User: The target is the cell fate regulator YmcA: MDSLEQEAAVKTALDRLSELLEHNEVIQKYKALKQRVEQNKHLDELIEKIKQAQKDAVQFAHYGKPEAEREAIKEADRLTEEFNQHPLVLAYRTQLVEANDLVHHLTDLIQRKVNEGLEGESVHASKD

The starting minibinder is: MKREPVEFELGDFKVRPLNEDEEDDVLVYEVTNEKTGKIYYMRIDGNNATVTSADMDVDDQLFMLEIYLTLKARGVL

Folding the sequences together gives this model.
Amino acid sequence: MDSLEQEAAVKTALDRLSELLEHNEVIQKYKALKQRVEQNKHLDELIEKIKQAQKDAVQFAHYGKPEAEREAIKEADRLTEEFNQHPLVLAYRTQLVEANDLVHHLTDLIQRKVNEGLEGESVHASKD
Amino acid sequence: MKREPVEFELGDFKVRPLNEDEEDDVLVYEVTNEKTGKIYYMRIDGNNATVTSADMDVDDQLFMLEIYLTLKARGVL
Repeated sequence: MDSLEQEAAVKTALDRLSELLEHNEVIQKYKALKQRVEQNKHLDELIEKIKQAQKDAVQFAHYGKPEAEREAIKEADRLTEEFNQHPLVLAYRTQLVEANDLVHHLTDLIQRKVNEGLEGESVHASKD
Repeated sequence: MKREPVEFELGDFKVRPLNEDEEDDVLVYEVTNEKTGKIYYMRIDGNNATVTSADMDVDDQLFMLEIYLTLKARGVL
């Protein structure tokens, strides 16, 4: 009974925090960039080419073709670098760090506040 | 008083205790986002919770906090 009431209160509080974060400029920019990355067809094509080159490398290794394997690995690395240097990917990753830092800071603060309340409650309930 | 940890679900997440190690003071939970397949490990050492993942999704971080607070509300921690 009390545990279920506490769990419901936790859910309600976190739902409200999530709603507040949805209006935060850092989070909004992060979500917009994430969507642009996920919808970018050129980036999708790069990902598929990387996957194919990695698959080719595994297959060449299996058939004992080490020179072809090496070339497939080089191609996968080249395509990965192209993906990582794409301006949209760079912007997304920068914003991801900022969003991650914000949310991590908030969760750390909340965790510390909850723990301070439990520590104070424990001291209050303890006998000398 | 601490309750026995049990597997449960919260939203799209499945939370499974992994305390098969010899460390009695450290609790480890495997948290799986069943919609995305992303897996997180929540290591709780006293009052400190650390979540590790190869690919932390910002959207999932609030659920990690919710899971931690739910565990506290259940008296597991």

Expert: Every gain, loss or lack of change described here is a computational estimate rather than a measurement, as are the structures.

User: What does V58->P do to the binder?

Expert: It is predicted to strengthen binding greatly, and this design becomes the baseline. Near the start of the binder's first helix, V58 rests against target Y30, A99 and N100. Proline keeps these and adds target L96. Binder M56 also engages target N100, binder D59 switches its salt bridge from target K34 to K31, and binder L62 leaves target V103. Proline often suits a helix's first turn, so its rigid ring may settle this end against the target.

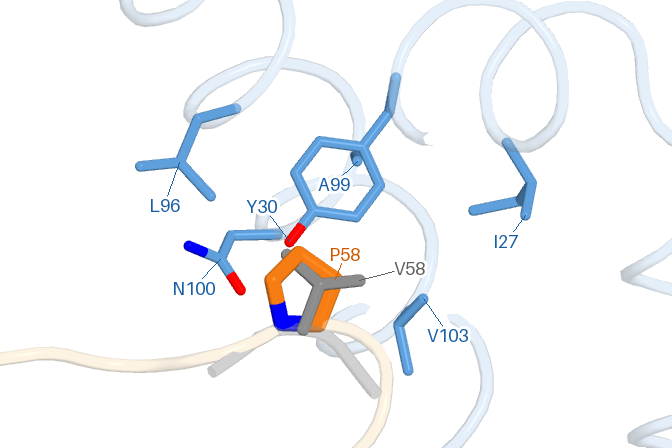
V58->P near target Y30, L96, A99 and N100, with the old side chain gray, the new one orange and target residues blue. Here and below, any dashes link polar atoms that lie close in one sampled model; only those that persist from model to model count as bonds in the text.

User: What about R74->N?

Expert: Predicted affinity decreases sharply. At the helix's other end, R74 lies against target E7 and forms a salt bridge with it. With the shorter, neutral asparagine, the binder cannot be placed reliably, which suggests that the charge pair is an important anchor.

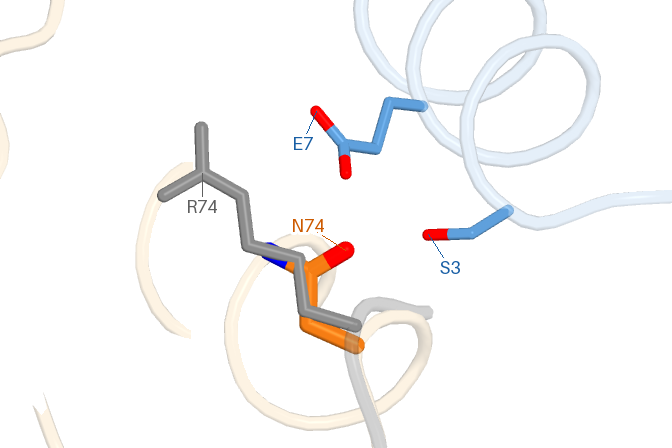
R74->N overlaid on the baseline's pose, beside target S3 and E7.

User: How does N47->H + P58->I + Q61->A fare?

Expert: It ranks far worse. In the baseline, the loop backbone at N47 hydrogen-bonds to target N115, P58 nestles beside target Y30 and L96, and helix residue Q61 hydrogen-bonds to target N100 and the H104 backbone. Alanine cannot make those side-chain bonds, but the design has no dependable model, and no single mutation can be blamed.

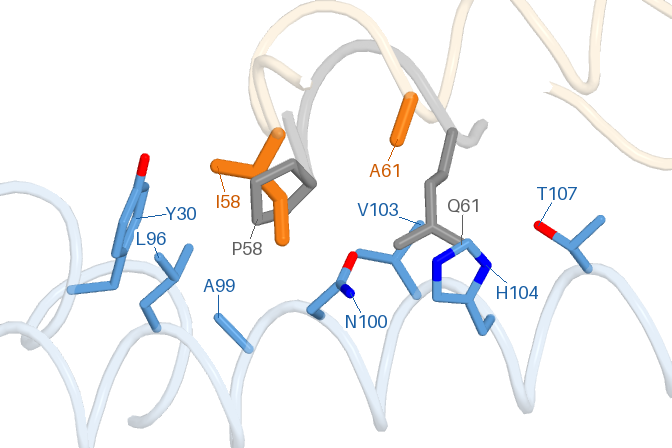
P58->I and Q61->A with target Y30, L96, N100 and H104.

User: And M56->I?

Expert: This is expected to hurt. M56, in the loop before the helix, touches target N100 and hydrogen-bonds to it through the backbone. Isoleucine retains the bond but loses the packing, perhaps because its branched side chain lacks methionine's flexible reach.

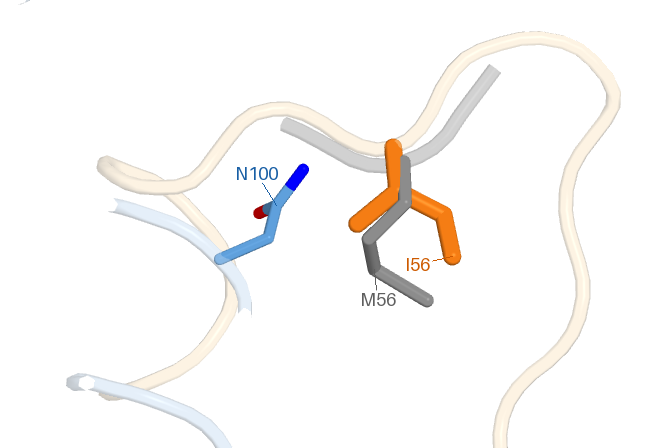
M56->I beside target N100.

User: What happens with P58->T?

Expert: The design is a much poorer predicted binder. Proline's fit against target Y30, L96, A99 and N100 gives way to an uncertain placement. Threonine resembles the original valine in shape, and both trail proline, so the ring itself probably matters.

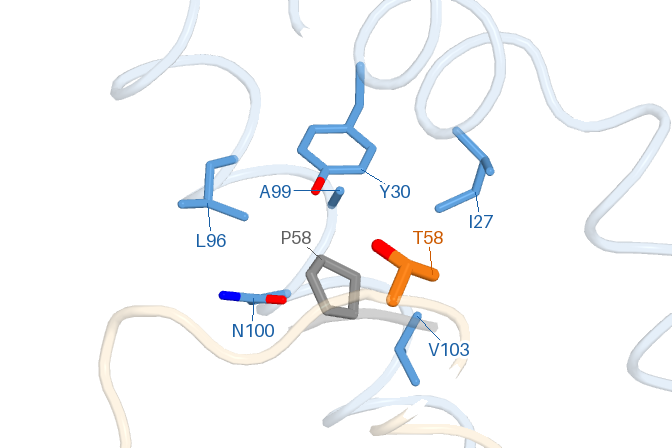
P58->T among target Y30, L96, A99 and N100.

User: How does L62->F compare?

Expert: It is predicted to weaken binding substantially. From the helix, L62 meets target L14, L17 and S18. Phenylalanine keeps only L17 of these, reaching target L21, V103, L106 and T107 instead. Both side chains are hydrophobic, so the bulky, flat ring may simply be a poorer shape for this groove.

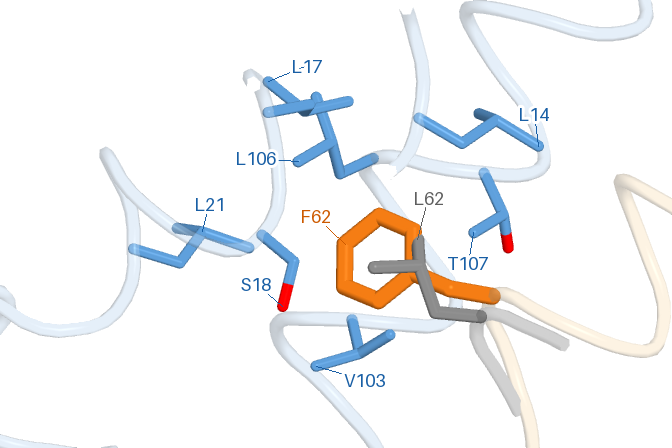
L62->F with target L14, L17, S18, L21, V103, L106 and T107.

User: What comes of N47->G + A54->P + E66->R?

Expert: Predicted affinity increases, and all three mutations join P58 in the baseline. G47 keeps the backbone hydrogen bond to target N115 without asparagine's packing. Loop position 54 has no lasting target contact before or after. On the helix, E66 touches target L14, whereas R66 lies along target K11. Glycine and proline may favor useful loop shapes, but the contacts do not explain the gain, and the credit cannot be divided.

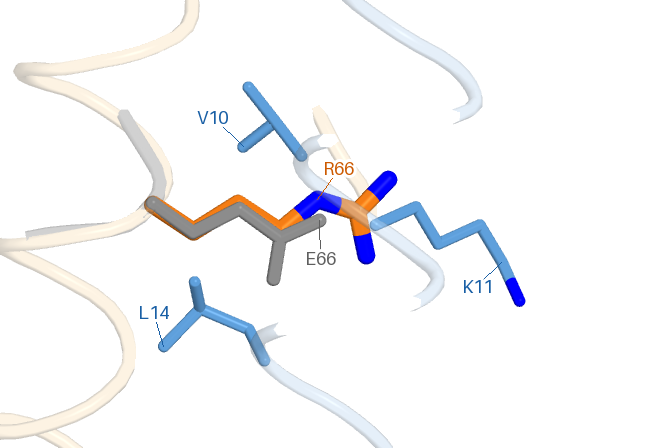
E66->R near target V10, K11 and L14.

User: What about M56->F + Q61->M + R66->A?

Expert: This ranks far below the baseline. Beforehand, M56 and Q61 both engage target N100, and R66 touches target K11; afterward, no trustworthy arrangement emerges. Losing glutamine's hydrogen-bonding amide is one plausible cause, though the other mutations may contribute.

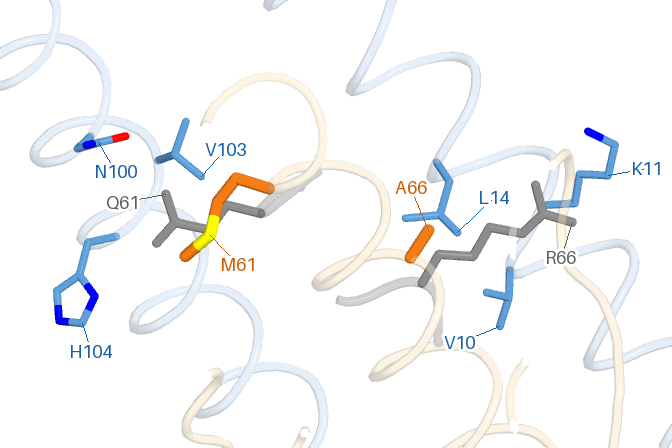
Q61->M and R66->A with target K11, N100, V103 and H104.

User: What is the effect of L62->Q?

Expert: It is expected to hurt badly. In this baseline, L62 sits among target L14, L17, S18 and L21. Glutamine hydrogen-bonds to S18 but touches only L21 of the three leucines. Binder D59, R66 and T70 also lose contacts. One hydrogen bond apparently cannot repay putting a polar group in such an oily patch.

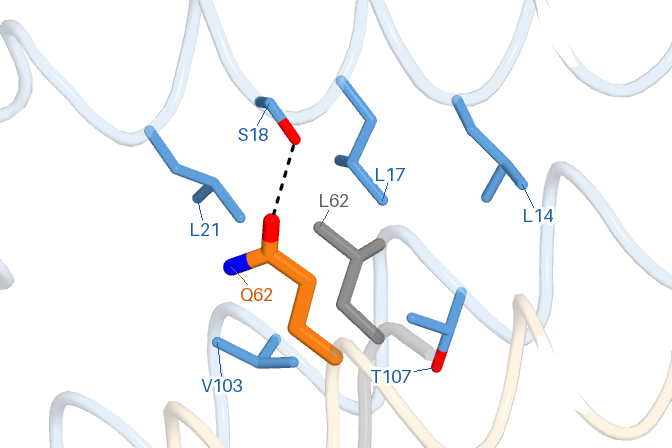
L62->Q among target L14, L17, S18 and L21.

User: And Q61->R + Y68->W + K72->R?

Expert: Predicted affinity is essentially unchanged, so the baseline stays. All three lie on the helix. Like glutamine, R61 hydrogen-bonds to target N100 and touches V103 and H104, though the bond to the N100 backbone goes. W68 stays against target Q111 and trades tyrosine's hydrogen bond to N115 for packing against V114 and N115. Where K72 only grazes that target pair, R72 rests on V114 and bonds to N115. Binder D57 gains a bond to target Y30, while binder M56, P58 and L65 lose some packing, so gains and losses may cancel.

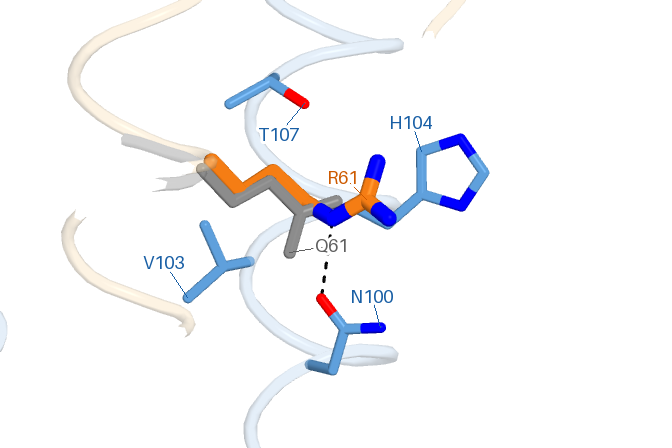
Q61->R beside target N100, V103, H104 and T107.

User: Where does N48->Q + A49->E + D57->G rank?

Expert: It ranks much worse. On the binder's fifth strand, Q48 loses asparagine's hydrogen bond to target N115, and E49 bonds to target Q111 through its side chain instead of its backbone. In the loop, G57 gives up the salt bridge to target K34, and packing shifts at neighboring binder M56 and P58. The lost polar links may be responsible, but their effects cannot be separated.

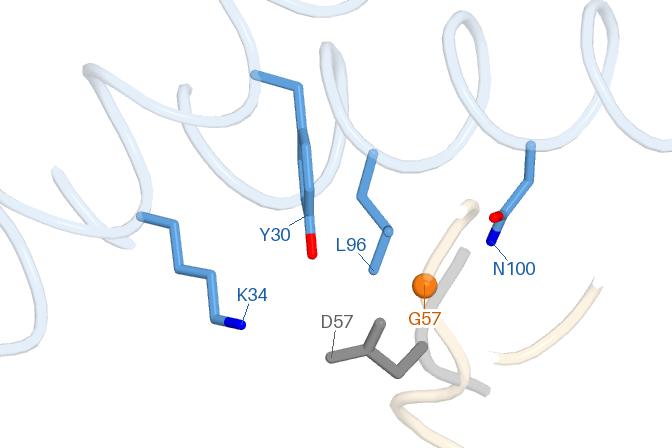
D57->G near target Y30, K34, L96 and N100.

User: What does D24->E do?

Expert: It ranks about level with the baseline and is not kept. Neither residue makes sustained contact with the target from this loop, and the charge is preserved, which is consistent with a neutral result.

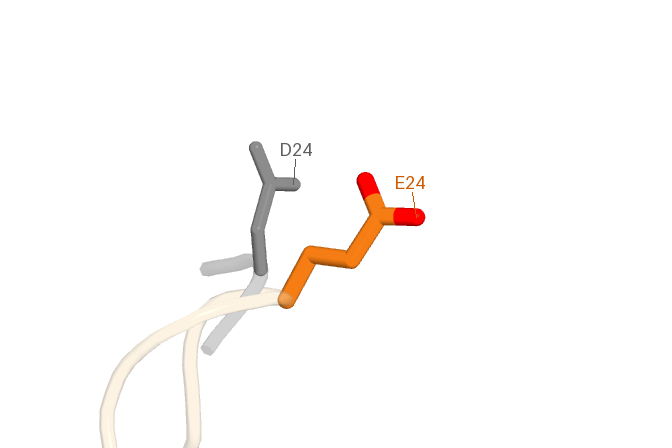
D24->E, with no target residue close enough to draw.

User: How about A73->L?

Expert: Predicted binding hardly changes, and alanine stays. Late in the helix, A73 touches target Q6 and makes a backbone hydrogen bond to target S3. Leucine drops that bond and contacts target Q6 and E7, while binder L62 and T70 lose packing. The added surface may merely offset those losses.

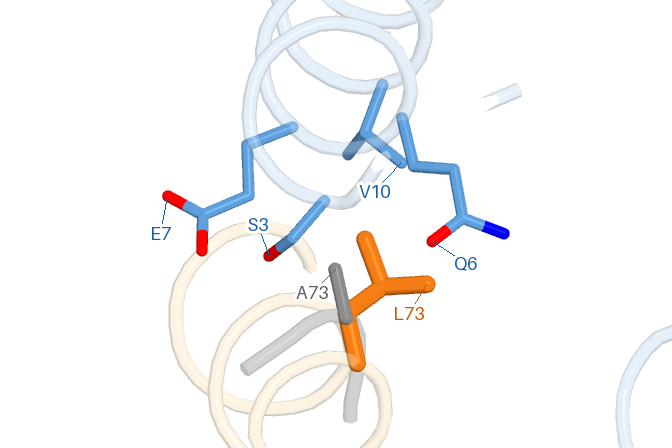
A73->L with target S3, Q6, E7 and V10.

User: What happens with L62->F + R66->K + R74->N?

Expert: Predicted affinity decreases steeply. F62 keeps target L17, S18 and L21 but loses L14, K66 lets go of target K11, and N74 lacks the salt bridge to target E7. Binder T70 and A73 lose contacts too. L62->F and R74->N each rank far worse alone on the earlier baseline, so both are likely contributors; lysine's role is unclear.

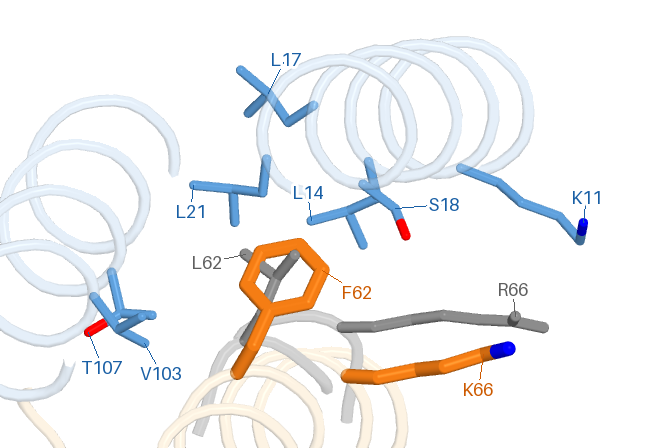
L62->F and R66->K near target K11, L14, L17 and L21.

User: And L62->F + R66->M + A73->L?

Expert: This is a far poorer predicted binder. F62 retains leucine's partners, M66 moves from target K11 to L14, and L73 trades the bond to target S3 for contact with E7 and V10. Binder L65 loses target L14, and binder T70 loses target E7. The contacts do not clearly explain so large a drop, though phenylalanine is a suspect given its result alone.

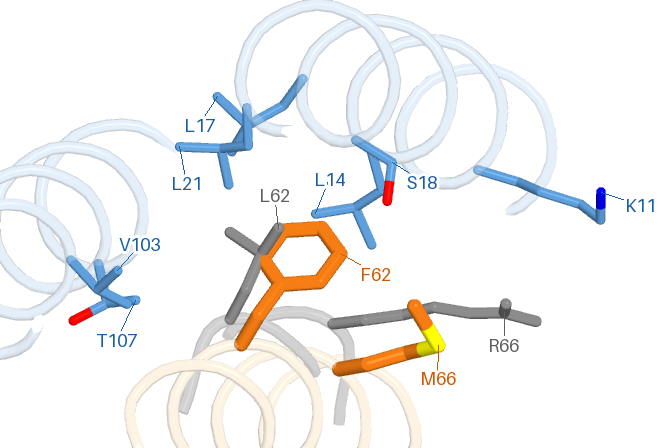
L62->F and R66->M with target K11, L14, L17, S18 and L21.

User: How does R66->W fare?

Expert: It is predicted to weaken binding. Tryptophan keeps arginine's contact with target K11 and adds L14, but binder L62 loses target L21. The large ring may disturb the neighboring leucine's fit.

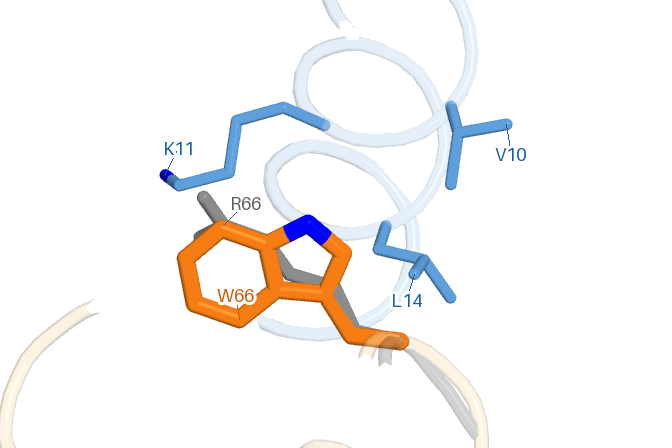
R66->W beside target V10, K11 and L14.

User: Which design ranks best overall, and what does this target want from a binder?

Expert: The best carries N47->G + A54->P + V58->P + E66->R. It ranks far above the start, and its interface is modelled with confidence: MKREPVEFELGDFKVRPLNEDEEDDVLVYEVTNEKTGKIYYMRIDGGNATVTSPDMDPDDQLFMLRIYLTLKARGVL

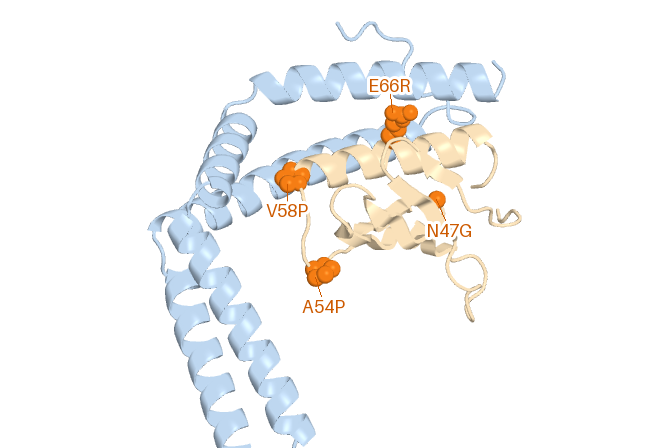
The final complex, with the target pale blue, the binder pale orange and side chains that differ from the start as orange spheres.

The predictions favor a binder helix with a well-fitted hydrophobic face. Proline at 58, against target Y30, L96, A99 and N100, is the clearest single gain. Leucine at 62 suits the patch around target L14, L17 and L21. Binder L65 and L69 continue that face, although no mutation tests them.

Polar anchors flank this core. The best supported is binder R74, paired with target E7. The models also suggest keeping a hydrogen-bonding side chain at 61 and methionine at 56 for target N100, acidic residues at 57 and 59 for target K34 and K31, and hydrogen bonds from binder positions 47 to 49 to target Q111 and N115, alongside an aromatic residue at 68. Support for binder G47, P54 and R66 comes mainly as a group.

The predictions disfavor phenylalanine or glutamine at 62, replacing P58, asparagine at 74, isoleucine at 56 and tryptophan at 66. Touching more of the target does not by itself raise predicted affinity.